The target is a KTSC domain-containing protein from Acidobacteriota.

Target sequence: MQRIPIPSKEITQVGYQERSETLEIKFEPGGVYHFFNVPADVFDGLMNAASKEGYYQSKIGRRFPCSRVG

Starting antibody Fv, with heavy (HC) and light (LC) chains each numbered sequentially: VH: EVQLVQSGAEVKKPGESLKISCKGSGYTFASSTIGWVRQMPGKGLEWMGDIIPYDDEIYYSEKFKVQVTISADKSISTAYLQWSSLKASDTAMYYCARLDFKKSFGLAYWGQGTLVTVSS VL: DIVMTQTPLSLSVTPGQPASISCRSSQSVTNRGGTSRLHWYLQKPGQSPQLLIYEASRRNEGVPDRFSGSGSGTDFTLKISRVEAEDVGVYYCMQALATPWTFGQGTKVEIK

Backbone model:
């Protein structure tokens, strides 16, 4: 999955594959995670959020199953 | 360096109100999650709830939802735990902690604790 | 609420010997993607708790490699390969899969 850099201190790269509804997040420091069953509007919300870390904690982190992949 | 500094110990009587604080530094407070944990004397740890200051979303343990109010003031990087009417059974150590979202919301950083004693 | 049950509740260990603590949950704390939202804490005497192991098996920063965690689903283990004096305290497991987050009742580890 292709990741793009984002302007954030602790969430530094994000990838999204709409067909599989899979969101990939690189944490810094930390690992790379896949989040499953993530609708495109949740991904769009992350990309438009003023705080990527705040949005993640509120809208993603407790709401979708995830797996560490790196 | 991440630090959480809590307000000092309190000695109160039943029926009194109380608001204790947890001031954070070394991180962006507005994009964090701050939790509250109770430890009754000689007992284990209990999660009471947490707040996400980004949008003021609050998660309460159902046990504590009607007993306490959790809040935050982003302008001074401070989270609060508040009782409108204390009971003797509220006697405990109260910790704040910053959840590390990169560690599956593990409680990675802890305040020093605030001892609250409620007695007649 | 997910009930977390620790065994033993108390453990007395000769220095240099291994220790093992079990944590069982009333339902799976491993999410559908395979990540276990199971964390271990140590509360040393007179101190705040500290995060020791996260996601069942990952050591937090600064945690010595004599600490290891394992398990998945409902059954988890914390091991200390060689207990040292500084390891004394109460160990708690905690699940962060479903609110309310819940702790085990604690395992007190003592020397001797």
């Amino acid at each position: 999955m292709q990741r793009i850099p984002i302007p954030s201190k602790e969430i530094t790269q994000v990838g999204y594959q709409e067909r599989s509804e899979t969101l990939e997040i690189k944490f810094e420091p930390g690992g790379v995670y896949h989040f499953f069953n993530v609708p495109a509007d949740v991904f769009d919300g992350l990309m438009n959020a003023a705080s990527k870390e705040g949005y993640y904690q509120s809208k993603i982190g407790r709401r979708f199953p995830c797996s560490r992949v790196g | 360096e991440v630090q959480l500094v809590q307000s000092g110990a309190e000695v109160k009587k039943p029926g009194e109100s109380l608001k204790i604080s947890c001031k954070g530094s070394g991180y962006t407070f507005a994009s964090s999650t701050i939790g509250w944990v109770r430890q009754m004397p000689g007992k284990g740890l209990e999660w009471m709830g947490d707040i996400i200051p980004y949008d003021d979303e609050i998660y309460y343990s159902e046990k504590f939802k009607v007993q306490v109010t959790i809040s935050a003031d982003k302008s001074i990087s401070t989270a609060y735990l508040q009782w409108s009417s204390l009971k003797a059974s509220d006697t405990a150590m109260y910790y704040c902690a910053r959840l590390d979202f990169k560690k599956s919301f593990g409680l990675a950083y802890w305040g020093q604790g605030t001892l609250v004693t409620v007695s007649s | 609420d997910i009930v977390m049950t620790q065994t033993p509740l108390s453990l007395s260990v000769t220095p240099g010997q291994p220790a093992s603590i079990s944590c069982r949950s009333s339902q799976s704390v491993t999410n559908r993607g395979g990540t276990s939202r199971l964390h271990w804490y140590l509360q040393k005497p007179g101190q705040s708790p500290q995060l020791l192991i996260y996601e069942a098996s990952r050591r937090n920063e600064g945690v010595p490699d004599r600490f290891s965690g394992s398990g998945s689903g409902t059954d988890f283990t914390l091991k200390i390969s060689r207990v040292e004096a500084e390891d004394v305290g109460v160990y708690y497991c905690m699940q962060a899969l479903a609110t309310p987050w819940t702790f085990g009742q604690g395992t007190k580890v003592e020397i001797k």

None of these binders has been made or tested; all structures and outcomes are computed predictions.

Problem. HC Lys102, in CDR-H3, forms a salt bridge with target Glu10 and rests against Phe27 and Pro29. LC Arg37, in CDR-L1, hydrogen-bonds to the backbone of target Gly61. Might HC Lys102Trp + LC Arg37Asn be expected to bind more poorly?

Solution. Yes, poorer binding is expected, so the starting design remains the baseline. The tryptophan touches target Phe27, Pro29 and Gly30 and makes a backbone hydrogen bond to Tyr33, but the salt bridge is gone, and the asparagine finds no lasting contact. Either loss could be responsible.

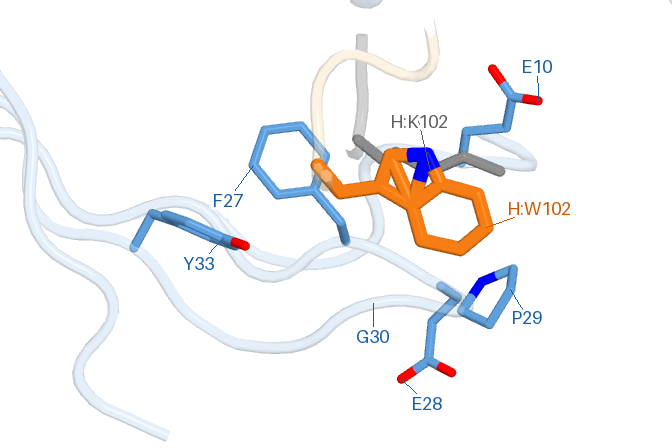
HC Lys102Trp near target Glu10, Phe27 and Pro29, with the old side chain gray, the new one orange and target residues blue. These views use one predicted model apiece and draw its polar contacts as dashes; the discussion ignores those that don't recur across predictions.

Problem. HC Phe101, in CDR-H3, nestles among target Glu10, Ile11, Phe27, Glu53, Tyr56 and Gln57. Briefly, what is the expected effect of HC Phe101Leu?

Solution. It is expected to diminish binding. Leucine reaches only target Phe27, Tyr56 and Gln57. Although still hydrophobic, it probably fills this site less completely than the broad aromatic ring.

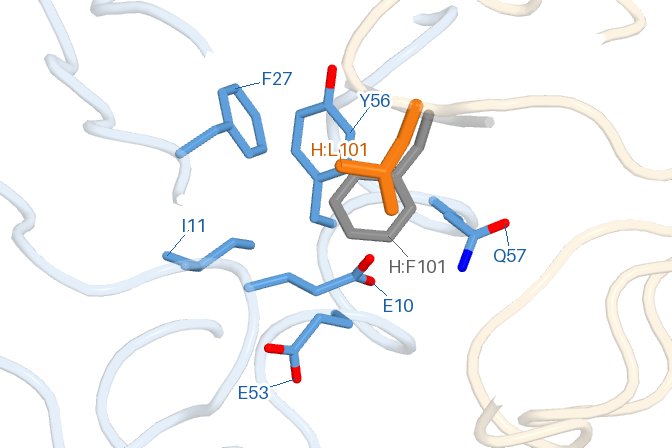
HC Phe101Leu among target Ile11, Phe27, Tyr56 and Gln57.

Problem. HC Asp50, in CDR-H2, forms a salt bridge with target Arg62. What consequence does HC Asp50Tyr have?

Solution. Predicted binding becomes much weaker. The candidate cannot be placed reliably on the target, so its contacts are unknown. Replacing a small charge partner with a bulky neutral ring plausibly costs both attraction and fit.

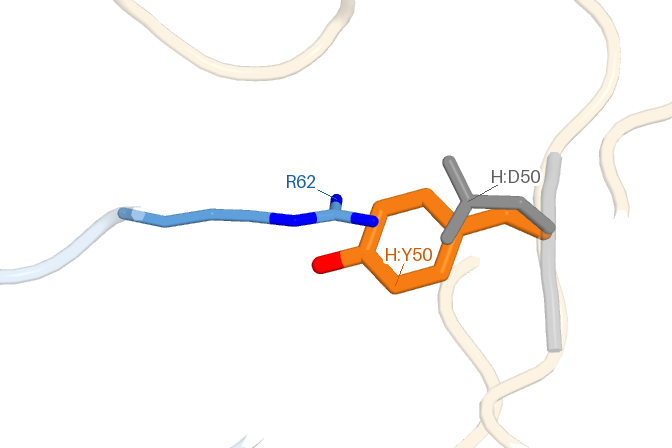
HC Asp50Tyr, overlaid on the baseline pose beside target Arg62.

Problem. Return to LC Arg37 and its hydrogen bond to the backbone of target Gly61. Does binding get worse or better with LC Arg37His alone?

Solution. Worse, the prediction says. Histidine only grazes target Cys66, and new hydrogen bonds from LC Asn31 and LC Thr35 to the target backbone do not compensate. Like asparagine, histidine seems too short to do arginine's job.

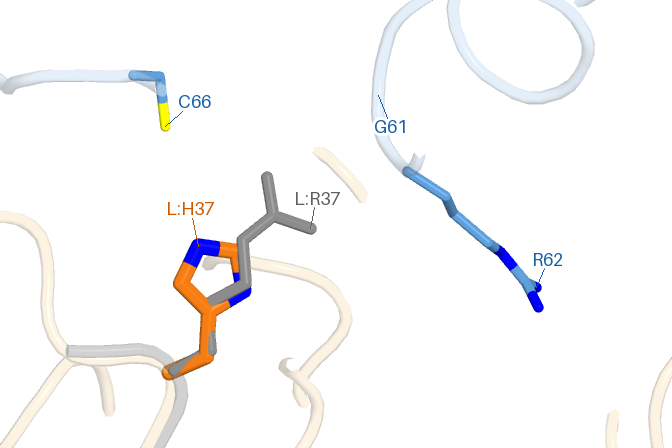
LC Arg37His near target Gly61, Arg62 and Cys66.

Problem. HC Glu57, in CDR-H2, hydrogen-bonds to target Ser58 and pairs with the charge of Arg63. Which bin does HC Glu57Leu belong in: stronger binder, weaker binder or no change?

Solution. Stronger binder, as modelled, and it becomes the baseline. Leucine lies against target Ser58, while LC Thr35 gains a backbone-to-backbone hydrogen bond with target Cys66. Perhaps the glutamate's polar contacts scarcely repay the cost of shedding water, making a nonpolar contact the better bargain.

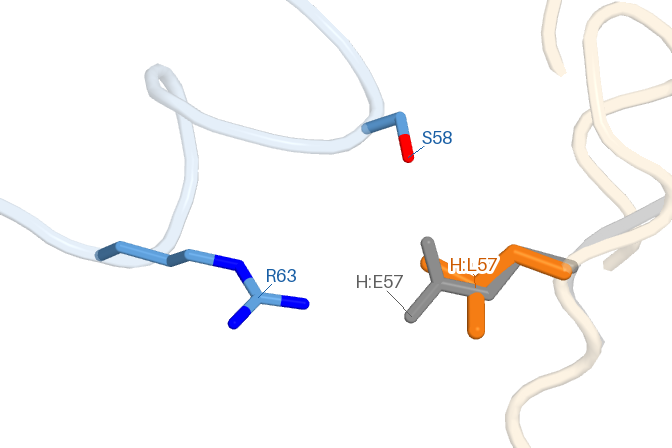
HC Glu57Leu beside target Ser58 and Arg63.

Problem. HC Tyr59, in CDR-H2, leans on target Arg62. Might HC Tyr59Glu be expected to bind more poorly?

Solution. Yes, poorer binding is expected, even though the glutamate forms a salt bridge with target Arg62. That arginine already has HC Asp50 as a partner, so a ring to lie against may be worth more than a second negative charge.

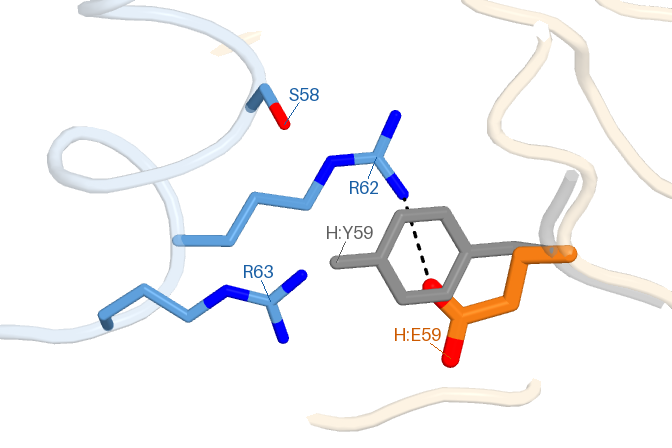
HC Tyr59Glu near target Ser58, Arg62 and Arg63.

Problem. HC Tyr54, in CDR-H2, covers Ser51, Gly54 and Tyr55 at the start of a target helix. LC Thr35, in CDR-L1, touches target Cys66 and hydrogen-bonds to its backbone. What is the expected effect of HC Tyr54Phe + LC Thr35Leu?

Solution. The pair is expected to enhance binding, and both substitutions join the baseline. Phenylalanine keeps the tyrosine's contacts. Leucine retains the packing and backbone pairing with target Cys66, loses the other hydrogen bond, and reaches target Tyr33. Nearby, LC Glu55 gains a salt bridge to target Arg68, while LC Gly33 loses its bond to target Ser67. Added nonpolar packing may explain the gain, but neither substitution can be credited alone.

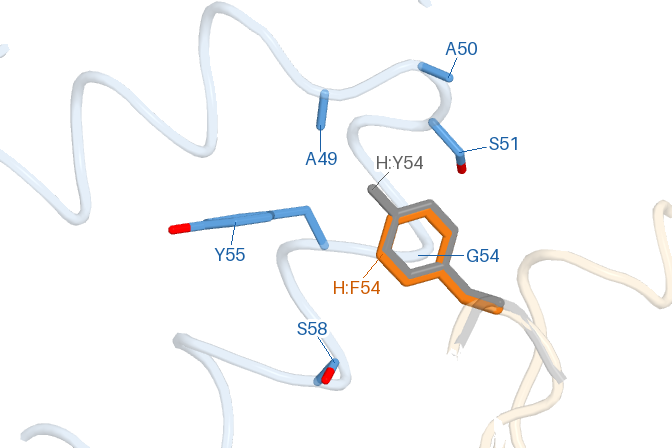
HC Tyr54Phe against target Ser51, Gly54 and Tyr55.

Problem. HC Lys102 still holds its salt bridge with target Glu10 and touches Phe27. What consequence does HC Lys102Tyr have?

Solution. Computed binding becomes much weaker. Like tryptophan, tyrosine meets target Phe27, Pro29, Gly30 and Tyr33 but abandons Glu10. Other contacts lapse too, including HC Phe101 with target Ile11 and LC Glu55 with target Arg68. Both aromatic candidates suggest that extra packing cannot replace this positive charge.

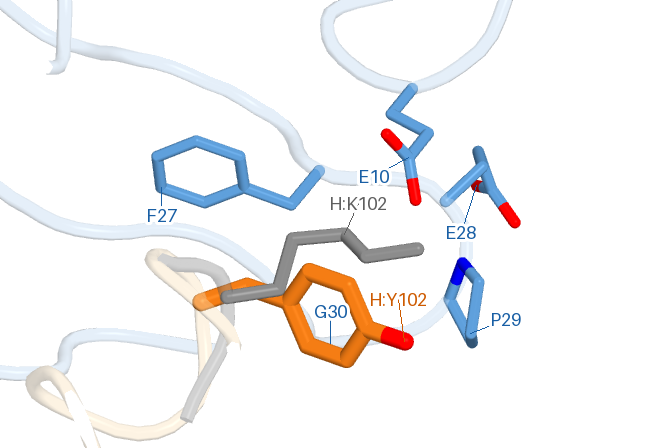
HC Lys102Tyr near target Glu10, Phe27, Pro29 and Gly30.

Problem. HC Thr33, in CDR-H1, hydrogen-bonds to target Gln57 through both backbone and side chain. Can you tell whether binding gets worse or better with HC Thr33Ser?

Solution. Most likely neither: predicted binding is about the same, and the baseline keeps threonine. Serine preserves both bonds, which suggests that threonine's methyl group contributes little.

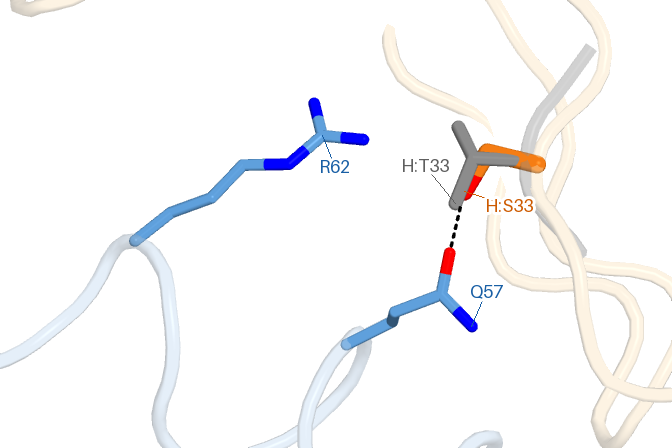
HC Thr33Ser beside target Gln57 and Arg62.

Problem. HC Asp55, in CDR-H2, hydrogen-bonds to Ser58 on the target helix. How would you sort HC Asp55Val: stronger, weaker or unchanged?

Solution. A far weaker binder, by prediction. No dependable model of the complex emerges, but valine's side chain cannot accept a hydrogen bond, so losing the link to target Ser58 is a plausible cause.

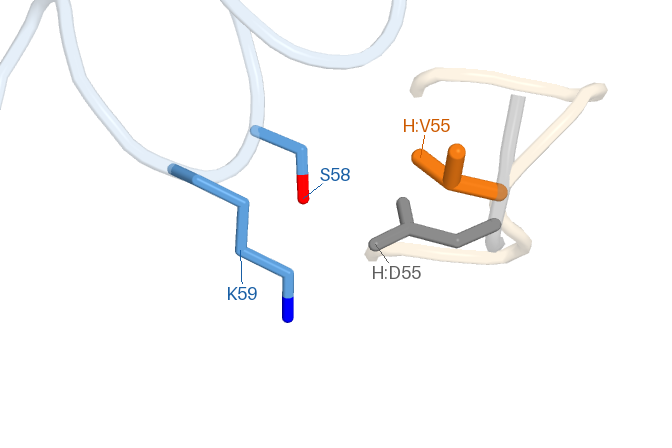
HC Asp55Val, overlaid on the baseline pose near target Ser58 and Lys59.

Problem. HC Ser31, in CDR-H1, touches target Glu53 and bonds through its backbone to target Gln57. LC Glu55, in CDR-L2, packs against and hydrogen-bonds to target Tyr33, besides pairing with Arg68. Might HC Ser31Tyr + LC Glu55Ile bind more poorly?

Solution. Yes, much poorer binding is expected. The candidate's placement is too uncertain to read contacts from. Tyrosine may crowd the helix, and isoleucine cannot supply glutamate's polar bonds, but their effects cannot be separated here.

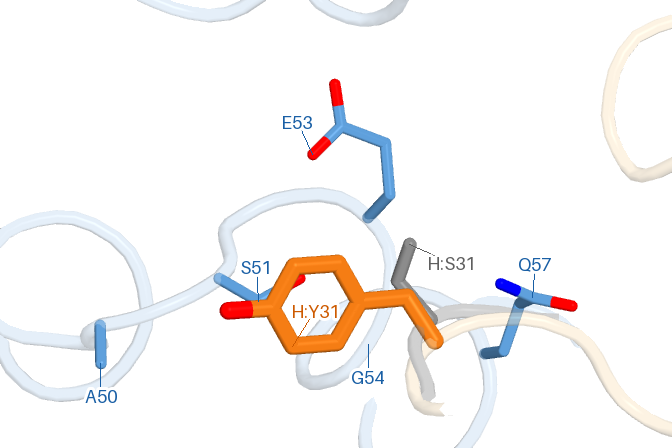
HC Ser31Tyr, overlaid on the baseline pose near target Ser51, Glu53 and Gln57.

Problem. HC Tyr59 lies against target Arg62, while LC Asn31, in CDR-L1, touches target Pro65 and Cys66 and hydrogen-bonds to the latter's backbone. In short, what should we expect from HC Tyr59Gln + LC Asn31Leu?

Solution. The pair is expected to diminish binding sharply. Glutamine merely brushes target Arg62, the new leucine hardly meets target Cys66, and LC Leu35 loses its backbone pairing with that cysteine. Both sites loosen, and either could account for the decline.

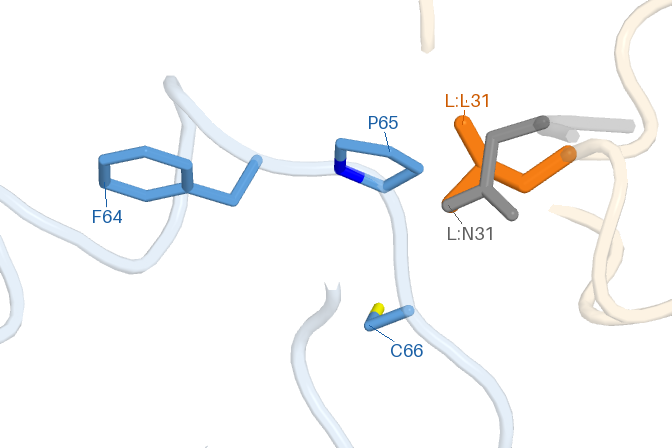
LC Asn31Leu beside target Phe64, Pro65 and Cys66.

Problem. Consider again HC Asp55, bonded to target Ser58. What consequence does HC Asp55Thr have?

Solution. Modelled binding becomes much weaker, with no trustworthy pose to inspect. Threonine can form hydrogen bonds, so polarity alone appears insufficient. The site may need aspartate's carboxylate, or may not tolerate the branching near the backbone that threonine and valine share.

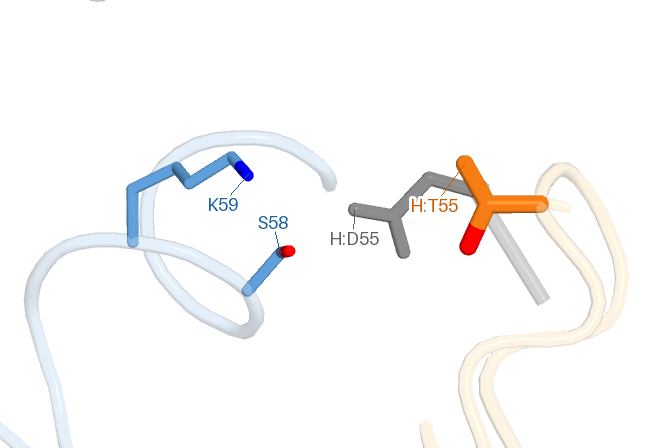
HC Asp55Thr, overlaid on the baseline pose near target Ser58 and Lys59.

Problem. LC Glu55 engages both Tyr33 and Arg68 on the target's strands. Does binding get worse or better with LC Glu55Met?

Solution. Much worse, according to the prediction. Methionine still rests on target Tyr33 but makes neither the hydrogen bond nor the salt bridge. Those polar interactions therefore seem to be this position's main contribution.

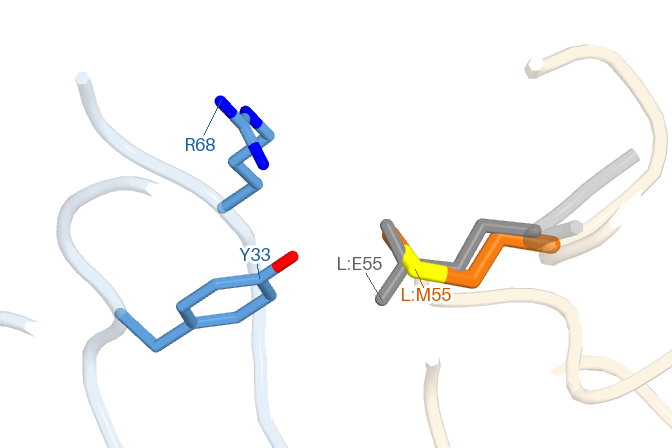
LC Glu55Met beside target Tyr33 and Arg68.

Problem. LC Asn31 contacts target Pro65 and Cys66, with a hydrogen bond to the cysteine's backbone. Where does LC Asn31Asp belong: stronger binder, weaker binder or no change?

Solution. Stronger binder, as computed, and the substitution is kept. Aspartate retains the hydrogen bond and the contact with target Pro65. Elsewhere, LC Arg37 gains a bond to the backbone of target Phe64, and HC Phe105 reaches target Tyr56. The new charge may help position the arginine-rich CDR-L1, though aspartate's own contacts do not explain the gain.

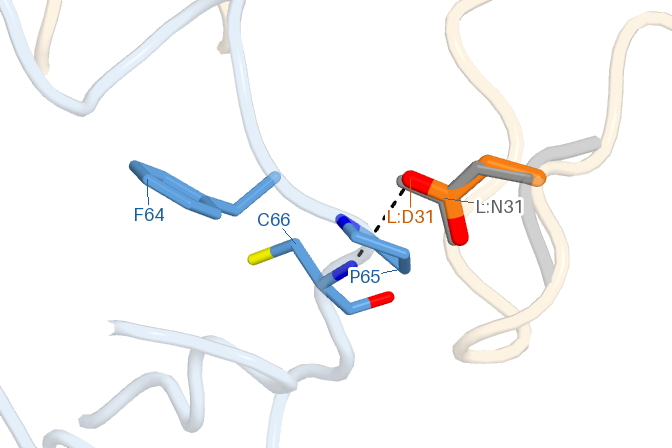
LC Asn31Asp beside target Phe64, Pro65 and Cys66.

This candidate is the best overall. It carries HC Tyr54Phe + HC Glu57Leu + LC Asn31Asp + LC Thr35Leu, has a confidently modelled interface, and is predicted to bind far better than the starting design.

Final sequence: VH: EVQLVQSGAEVKKPGESLKISCKGSGYTFASSTIGWVRQMPGKGLEWMGDIIPFDDLIYYSEKFKVQVTISADKSISTAYLQWSSLKASDTAMYYCARLDFKKSFGLAYWGQGTLVTVSS VL: DIVMTQTPLSLSVTPGQPASISCRSSQSVTDRGGLSRLHWYLQKPGQSPQLLIYEASRRNEGVPDRFSGSGSGTDFTLKISRVEAEDVGVYYCMQALATPWTFGQGTKVEIK

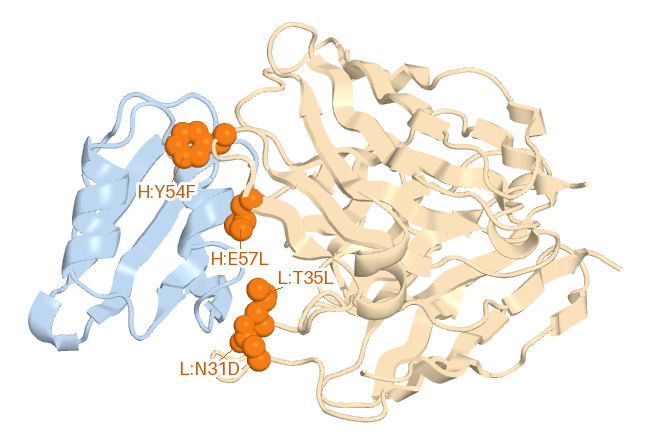
The final complex, with the target pale blue, the binder pale orange and the side chains that differ from the start as orange spheres.

What, then, does this target want from a binder? In CDR-H3, the predictions favor a full aromatic ring at HC Phe101 and a positive charge at HC Lys102, facing target Glu10. Around target Arg62, they favor a small acid, HC Asp50, together with a ring, HC Tyr59. Along the target helix, they favor HC Asp55 for Ser58 and a small hydroxyl side chain at HC position 33 for Gln57, with leucine preferred at HC position 57 and phenylalanine accommodated at HC position 54.

On the light chain, the predictions favor LC Asp31 and the long LC Arg37 for bonding to the target backbone, and LC Glu55 for target Tyr33 and Arg68. LC Leu35 fits beside them, although its benefit appears only in combination with HC Phe54.

The predictions discourage shortening HC Phe101 or LC Arg37, replacing the charges at HC Asp50 or HC Lys102 with aromatic bulk, and removing the carboxylates of HC Asp55 or LC Glu55. Each salt bridge needs judging in its own setting: predicted binding improves when one is given up at HC position 57 and declines when one is added at HC position 59.